# Tuning a nanobody against an alveolate Skp1 protein

A tryptophan set in a helix is the most distinctive residue of this site, which also takes in charged and polar helical side chains and a valine-rich strand. The target is Suppressor of kinetochore protein mutant (Skp1) from Alveolata, and the binder is a nanobody. Every structure and binding outcome here is computed, not measured.

Target sequence: MSDDAAAVKVRTSDGVVVSIPLKAACFSILVKNMVDDASGSINDEEIPLPNVSSKILNKVVQWCEYHVNNPVSVINKPLKMGGRLRDNGVSEWDDKFLELPEKELFDVMLAANFMDIKPLLELCCASLFI

Starting nanobody: DVQLVESGGGLVQPGGSLRLSCAASGRAFSDLNMGWFRQAPGKEREFVVAISRGGTTYDAVSLEGRFTISRDNAKNTVYLQINSLRPEDTAVYYCASWAGPGGPIGSDEDVYAYWGQGTLVTVSS

Modelled complex:
């Protein structure tokens, strides 16, 4: 019997509907709160993400999907400025994930902030300020 | 690399349904992000739907949920279910994939590294 995993639908700023498996979607506290508040099925509602494009959401979702089964890095504090993220406790996968053009990384950071994905927000902030 | 073969195209009447298949070989299917594109006569190729290796789906809003993507990792196959077919859905439908770690899934066809030959869907008017 196939597992009919629950999913959450979001609508991006550029008009793409994205159906995200619940385990990945719940990295977002925004999404988790809306799922918890919808006593009943959330499946029929699209959660608007008016300031997140499908391109940027794809990056956010990729991170969330990976970390469903892989522990999130704990960033060493204080940050060693001028070094590499791996010198601050960030995994190789997360380090490679953050190899983005600076403008794109900034947009991912804003999306993580809007969606309240604190561990992703922290990774993006660390990457931008090293 | 990856070889993609579409099947299931054909002639259907308006209001009908059709299920397209795309069989993948040459690489671990569970690592692939998969998408469907279509190209109507005289038009540019356009994005239809995509599914990540983690199961997240992306749907073009203009198609209003009539197109559903799914994947069966055990059979190395992705499916496109097309419902409530209209004459404007007449097109060649292409399966595409991207296997790199990270990387976008979405409407930008330039990010898809592997493409099938396409299967024709004709909706009679």
């Amino acid at each position: 019997m196939s597992d009919d995993a629950a999913a959450v639908k979001v609508r991006t700023s550029d008009g793409v509907v994205v159906s995200i498996p619940l385990k990945a979607a719940c990295f977002s506290i925004l999404v988790k709160n809306m799922v918890d508040d919808a006593s009943g099925s959330i499946n029929d509602e699209e959660i608007p993400l008016p300031n997140v494009s499908s391109k940027i959401l794809n990056k956010v979702v990729q991170w969330c999907e990976y970390h469903v089964n892989n522990p999130v890095s704990v960033i060493n504090k204080p940050l060693k400025m001028g070094g590499r993220l791996r010198d601050n406790g960030v995994s190789e996968w997360d380090d490679k994930f953050l190899e983005l053009p600076e403008k794109e990384l900034f947009d991912v950071m804003l999306a993580a902030n809007f969606m309240d994905i604190k561990p992703l927000l922290e990774l993006c902030c660390a990457s931008l300020f090293i | 690399d990856v070889q993609l073969v579409e099947s299931g195209g054909g002639l259907v009447q308006p209001g009908g349904s059709l299920r397209l298949s795309c069989a993948a070989s040459g690489r671990a299917f569970s690592d692939l992000n998969m998408g469907w594109f279509r190209q109507a006569p005289g038009k540019e190729r356009e994005f239809v739907v995509a599914i990540s290796r983690g199961g997240t789906t992306y749907d073009a809003v203009s198609l209003e949920g009539r197109f559903t993507i799914s994947r069966d990792n055990a059979k190395n196959t992705v499916y496109l279910q097309i419902n409530s077919l209209r004459p404007e859905d007449t097109a060649v439908y292409y399966c595409a994939s991207w296997a790199g770690p990270g990387g976008p899934i979405g409407s930008d066809e330039d990010v898809y590294a592997y493409w099938g030959q396409g299967t024709l869907v004709t909706v009679s008017s």

Numbering is sequential along each chain, with no antibody scheme. Swaps are always in the binder, and each candidate is compared with the reference, the best design so far.

## 1. I105->A

In CDR3, I105 rests against target N58 and hydrogen-bonds to it through the backbone. Alanine scores above the start and enters the reference. It only grazes N58, so the contacts don't explain the gain; perhaps a smaller side chain lets the loop settle.

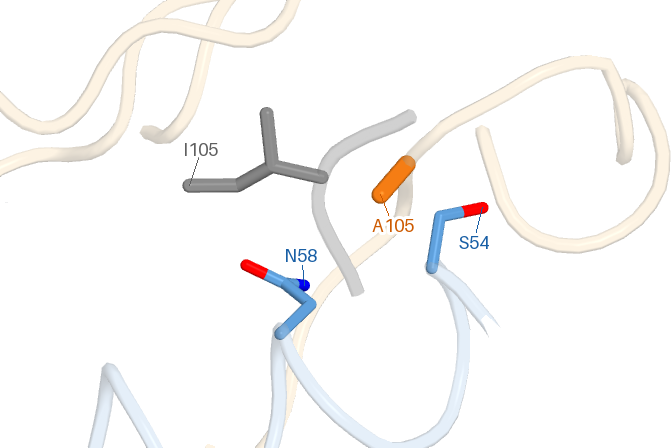
I105->A near target S54 and N58, with the old side chain gray, the new one orange and target residues blue. Each close-up shows one of several predicted models, with close polar atoms joined by dashes; the discussion ignores those that don't recur across predictions.

## 2. S52->F + Y58->E + P101->A + G106->E

In CDR2, S52 hydrogen-bonds to target E65, while Y58 covers target V16 and V18 and bonds to N58. In CDR3, P101 skims target Q62 and K96, and G106 has no lasting partner. The predicted loss is large, and no reliable pose emerges. Removing two hydrogen-bonding side chains and bringing charge to the valines may be responsible.

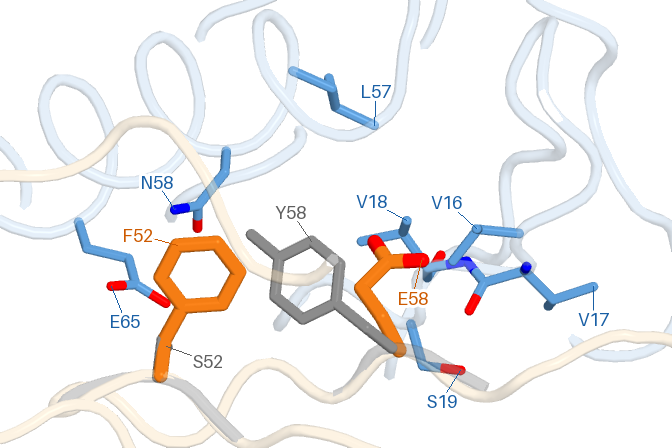
Y58->E and S52->F, overlaid on the earlier pose, near target V16, V18, N58 and E65.

## 3. G100->S + G102->S + A105->I + A113->D

Among these CDR3 residues, G102 brushes target K59 and Q62, A105 brushes N58, and the others lack steady contacts. The calculation disfavors the set. S102 gains a backbone hydrogen bond to K59, but binder D108 loses its salt bridge to target K55. That break and the returning isoleucine are plausible costs.

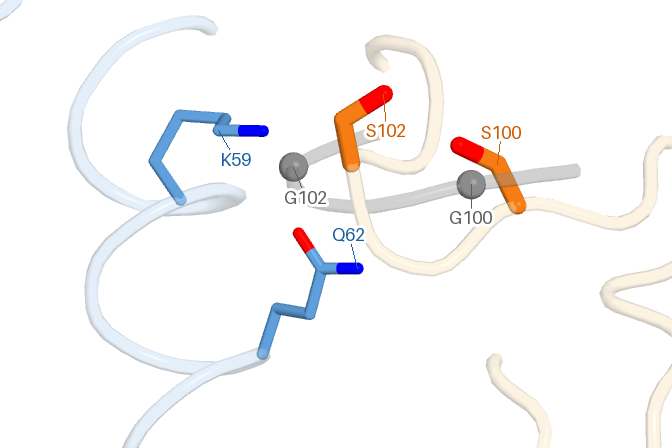
G102->S and G100->S beside target K59 and Q62.

## 4. V111->E

V111 in CDR3 has no regular target partner. Glutamate brings a predicted gain and is kept. E111 just reaches target K55, and binder G102 gains a backbone hydrogen bond to target K59. An acid probably suits this lysine-bearing helix.

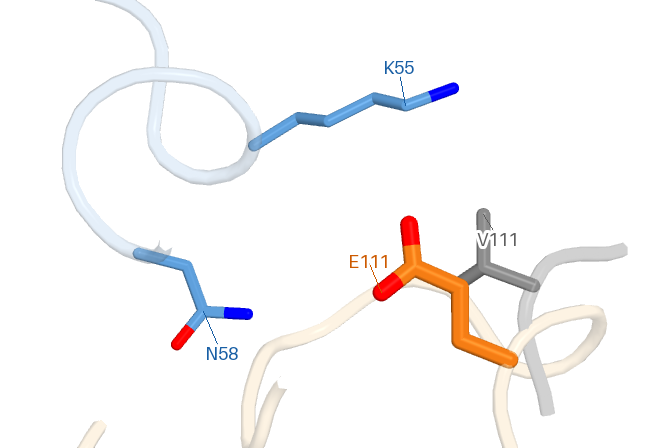
V111->E near target K55 and N58.

## 5. S52->A

This swap removes the CDR2 hydroxyl that bonds to target E65. The candidate scores below the reference. Alanine hardly meets E65, and since nothing else is swapped, the missing hydrogen bond is the likely cause.

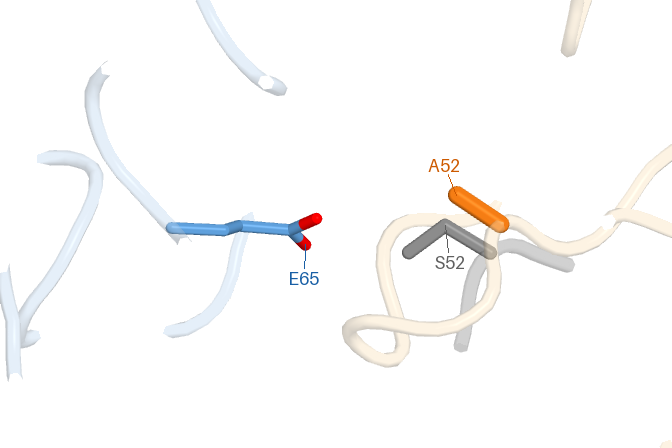
S52->A facing target E65.

## 6. T57->L

T57 in CDR2 pairs backbone to backbone with target S19. Leucine scores level with it, so threonine stays. The pairing survives, as expected of a main-chain bond. Leucine adds side-chain contact with S19, possibly offset by binder E111 approaching the like-charged target E104.

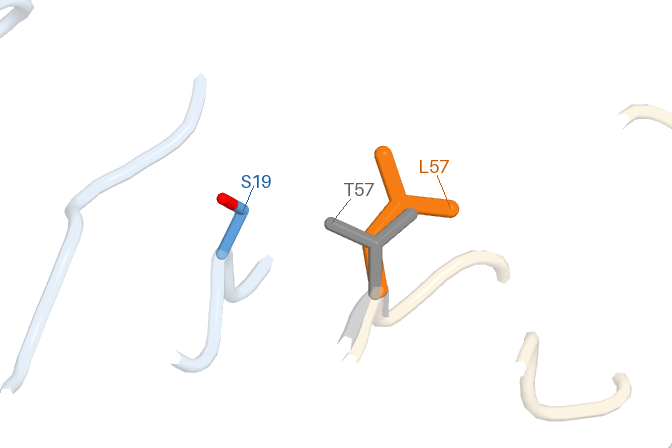
T57->L alongside target S19.

## 7. S52->L + G102->E

S52 bonds to target E65, and the G102 backbone to target K59 and Q62. This pair is strongly disfavored. L52 lies against E65 without bonding, and E102 keeps only faint contacts. Binder P101 gains a backbone bond to Q62, but framework V61 loses one to target G15. The net loss of hydrogen bonds probably matters, though neither swap can be blamed alone.

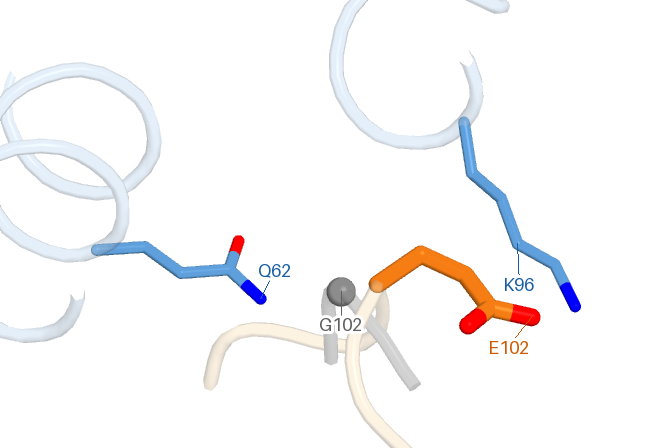
G102->E near target Q62 and K96.

## 8. G54->A + W98->A + P104->G + S107->R

G54 in CDR2 grazes target P21 and E65. In CDR3, W98 has no steady partner, P104 skims target N58, and S107 hydrogen-bonds to target S54. The calculation favors the combination, and all four swaps carry forward.

R107 forms a salt bridge with target D14, bonds to its backbone and lies against V16. A54 nestles against E65, although binder T56 loses its backbone bond there. Arginine's reach and charge are an appealing explanation, but its contribution isn't isolated.

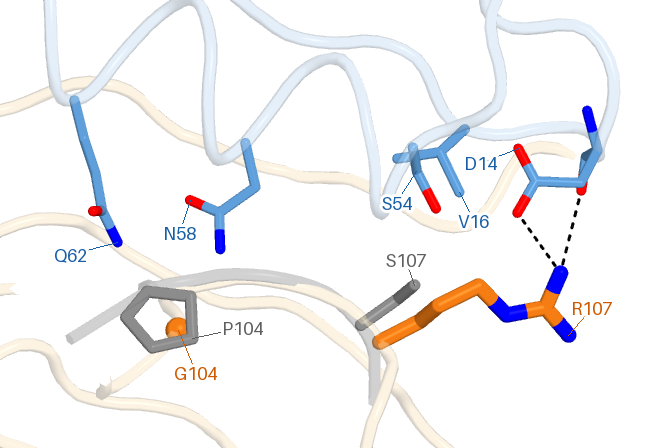
S107->R and P104->G with target D14, V16, S54, N58 and Q62.

## 9. A54->G + G55->D + R107->K + D108->E

In CDR2, A54 contacts target E65 and G55 brushes S19 and P21. In CDR3, R107 and D108 form salt bridges with target D14 and K55, respectively. The result is a predicted tie, and the reference stands. K107 preserves the D14 bridge, suggesting either long cation can serve. E108 touches K55 without bridging and nears the acidic D14, G54 and D55 make only light contacts, and binder P101 settles against target K96.

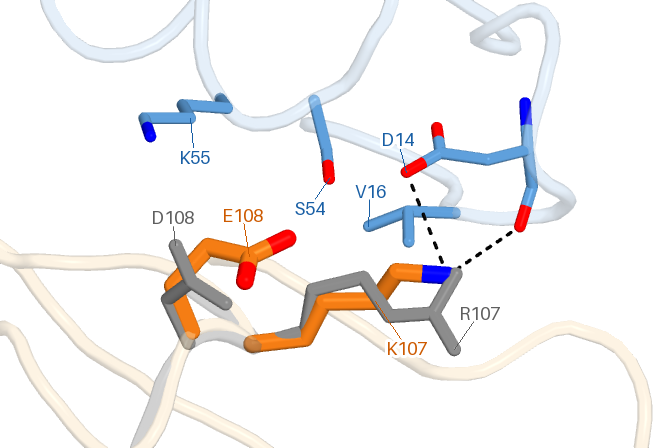
R107->K and D108->E among target D14, V16, S54 and K55.

## 10. G103->A

G103 in CDR3 hydrogen-bonds through its backbone to target Q62. The calculation is indifferent, and glycine remains. Alanine makes the same bond, so there seems to be room for a methyl group but no reward.

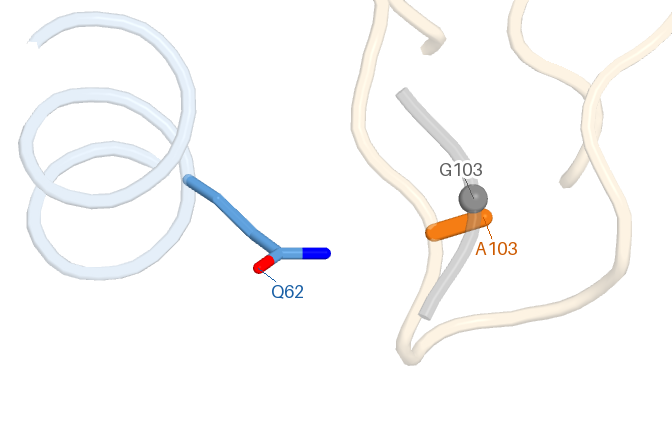
G103->A next to target Q62.

## 11. D59->R

D59 in CDR2 pairs with the backbone of target V17. Arginine scores about the same and is not adopted. It retains the pairing, leans on V17 and adds a salt bridge to target E46. The cost of ordering a flexible side chain may cancel those additions.

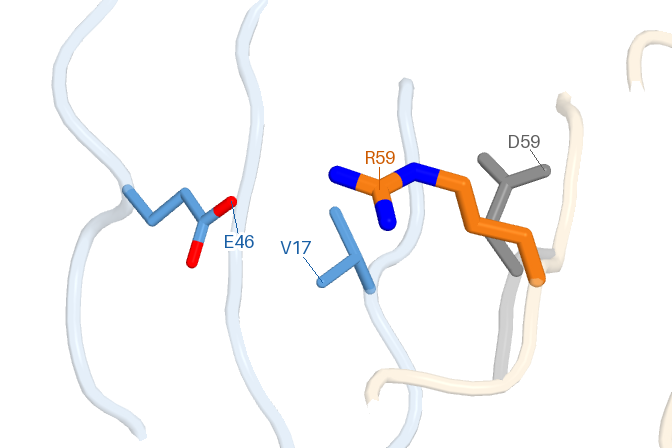
D59->R with target V17 and E46.

## 12. T56->Y + P101->A + G103->T + R107->H

T56 in CDR2 sits against target I20 and V61 and bonds to E65. P101 skims target Q62 and W93, G103 bonds to Q62, and R107 bridges to D14. The candidate scores far below the reference. Y56 still bonds to E65, but A101 and T103 lose steady contact, and H107 hydrogen-bonds to target D14 and S54 without a salt bridge. A loosened CDR3 could explain the drop.

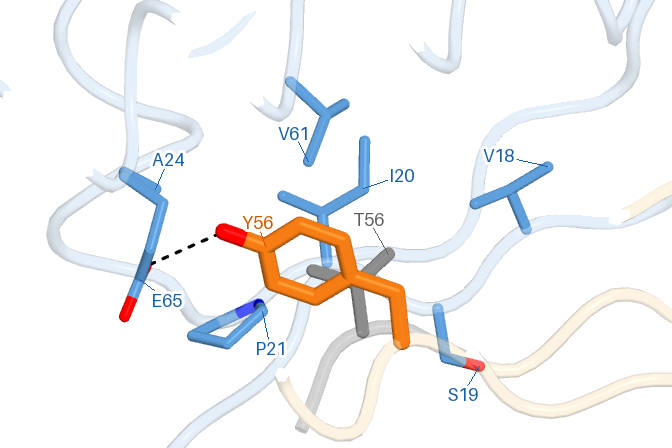
T56->Y near target I20, P21, V61 and E65.

## 13. T56->S

Here T56, which touches target I20, V61 and E65, gives up only its methyl group. The prediction is essentially unchanged, so threonine stays. Serine loses the nonpolar contacts but bonds to E65 through both side chain and backbone, which may compensate.

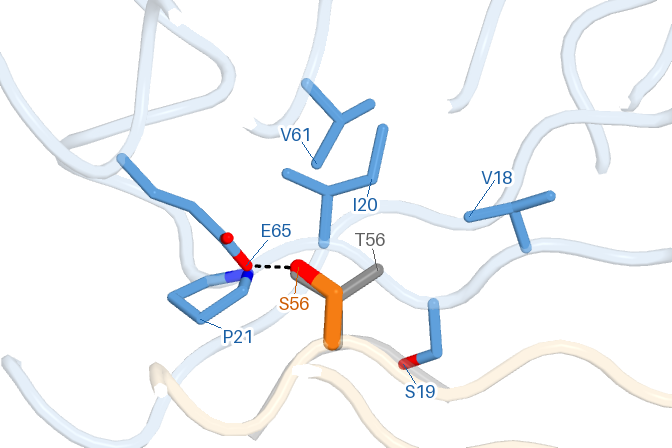
T56->S near target I20, V61 and E65.

## 14. S52->G + A54->V + Y58->D + D108->E

S52 and A54 meet target E65, Y58 spans target V16, V18 and N58, and D108 bridges to target K55. A large predicted loss follows. G52 and D58 hardly reach the target, E108 disengages, and framework V61 loses target R11 and G15. Binder residues 53 to 55 gain backbone bonds to E65, apparently too little to replace the lost hydroxyl, ring and salt bridge.

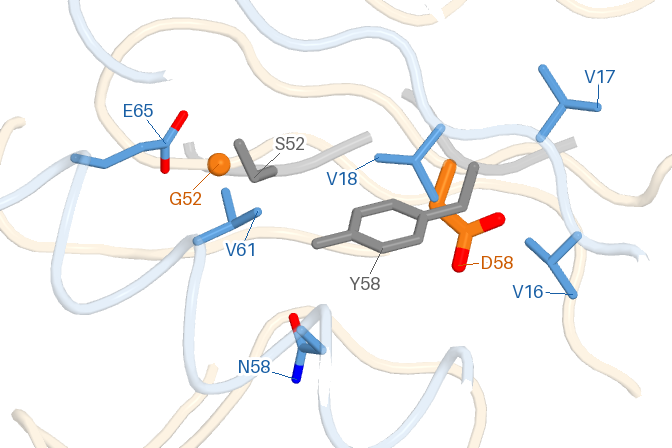
Y58->D and S52->G with target V16, V18, N58 and E65.

## 15. R53->W + G100->P

Neither R53 in CDR2 nor G100 in CDR3 touches the target consistently. The pair scores above the reference and is retained. W53 lies against target E65, P100 meets target Q62, and binder P101 gains contact with target K96, although G103 loses its bond to Q62. Added contact surface and a stiffer loop could both contribute.

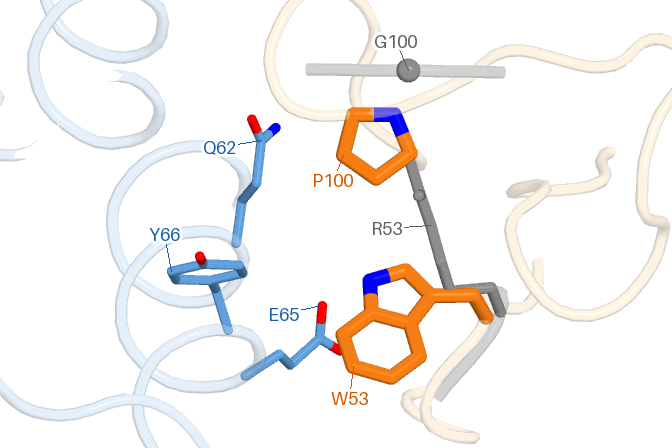
R53->W and G100->P beside target Q62, E65 and Y66.

## 16. S52->K + D59->M + P101->I + R107->H

S52 bonds to target E65, D59 pairs with target V17, P101 rests on target W93, K96 and F97, and R107 bridges to target D14. The calculation strongly disfavors this candidate.

K52 gains a salt bridge to E65 and M59 keeps the pairing, but I101 makes only glancing contacts and H107 trades D14 for target S54. Binder P100, A105 and E111 lose their interactions with target Q62, N58 and K59, while binder E64 nears the like-charged target E46. One new charge pair seemingly cannot offset so much disruption of CDR3.

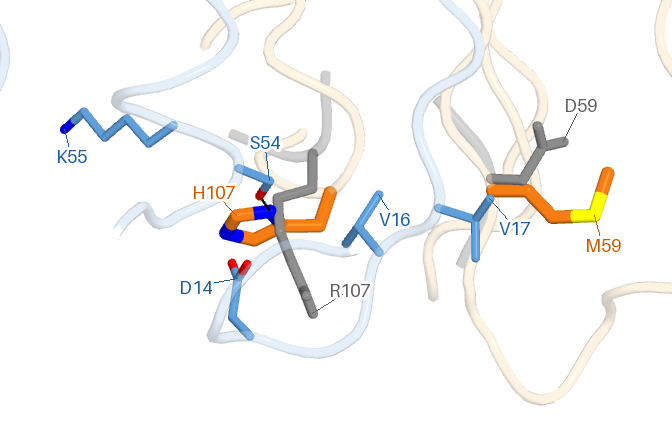
R107->H and D59->M with target D14, V16, V17, S54 and K55.

## What this target wants

The best design is candidate 15, which scores far above the start and has a confidently predicted interface. It carries R53->W + G54->A + W98->A + G100->P + P104->G + I105->A + S107->R + V111->E.

Final nanobody: DVQLVESGGGLVQPGGSLRLSCAASGRAFSDLNMGWFRQAPGKEREFVVAISWAGTTYDAVSLEGRFTISRDNAKNTVYLQINSLRPEDTAVYYCASAAPPGGGAGRDEDEYAYWGQGTLVTVSS

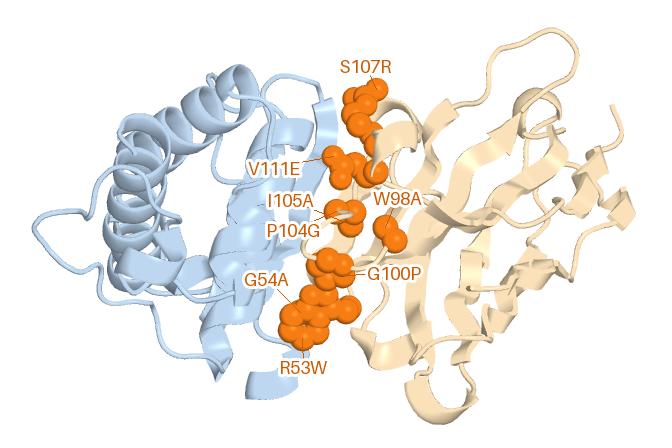
The final complex, with the target pale blue, the binder pale orange and side chains that differ from the start as orange spheres.

Along the target strand, the predictions favor backbone pairing from binder positions 57, 59 and 61, with tyrosine at 58 covering target V16 and V18. Around target E65, they favor small hydroxyl side chains at binder 52 and 56, with W53 and A54 alongside.

In CDR3, they favor prolines at 100 and 101 against target Q62 and the W93 patch, alanine over isoleucine at 105, a long cation at 107 for target D14, and an acid at 111 for target K59.

The predictions argue most clearly against replacing binder S52: every candidate that does so loses, though only alanine is tested alone. Acids at 58, histidine at 107 and replacements of P101 also look risky, but appear only in combinations. Larger side chains at 57 and 59 add contacts without a predicted gain.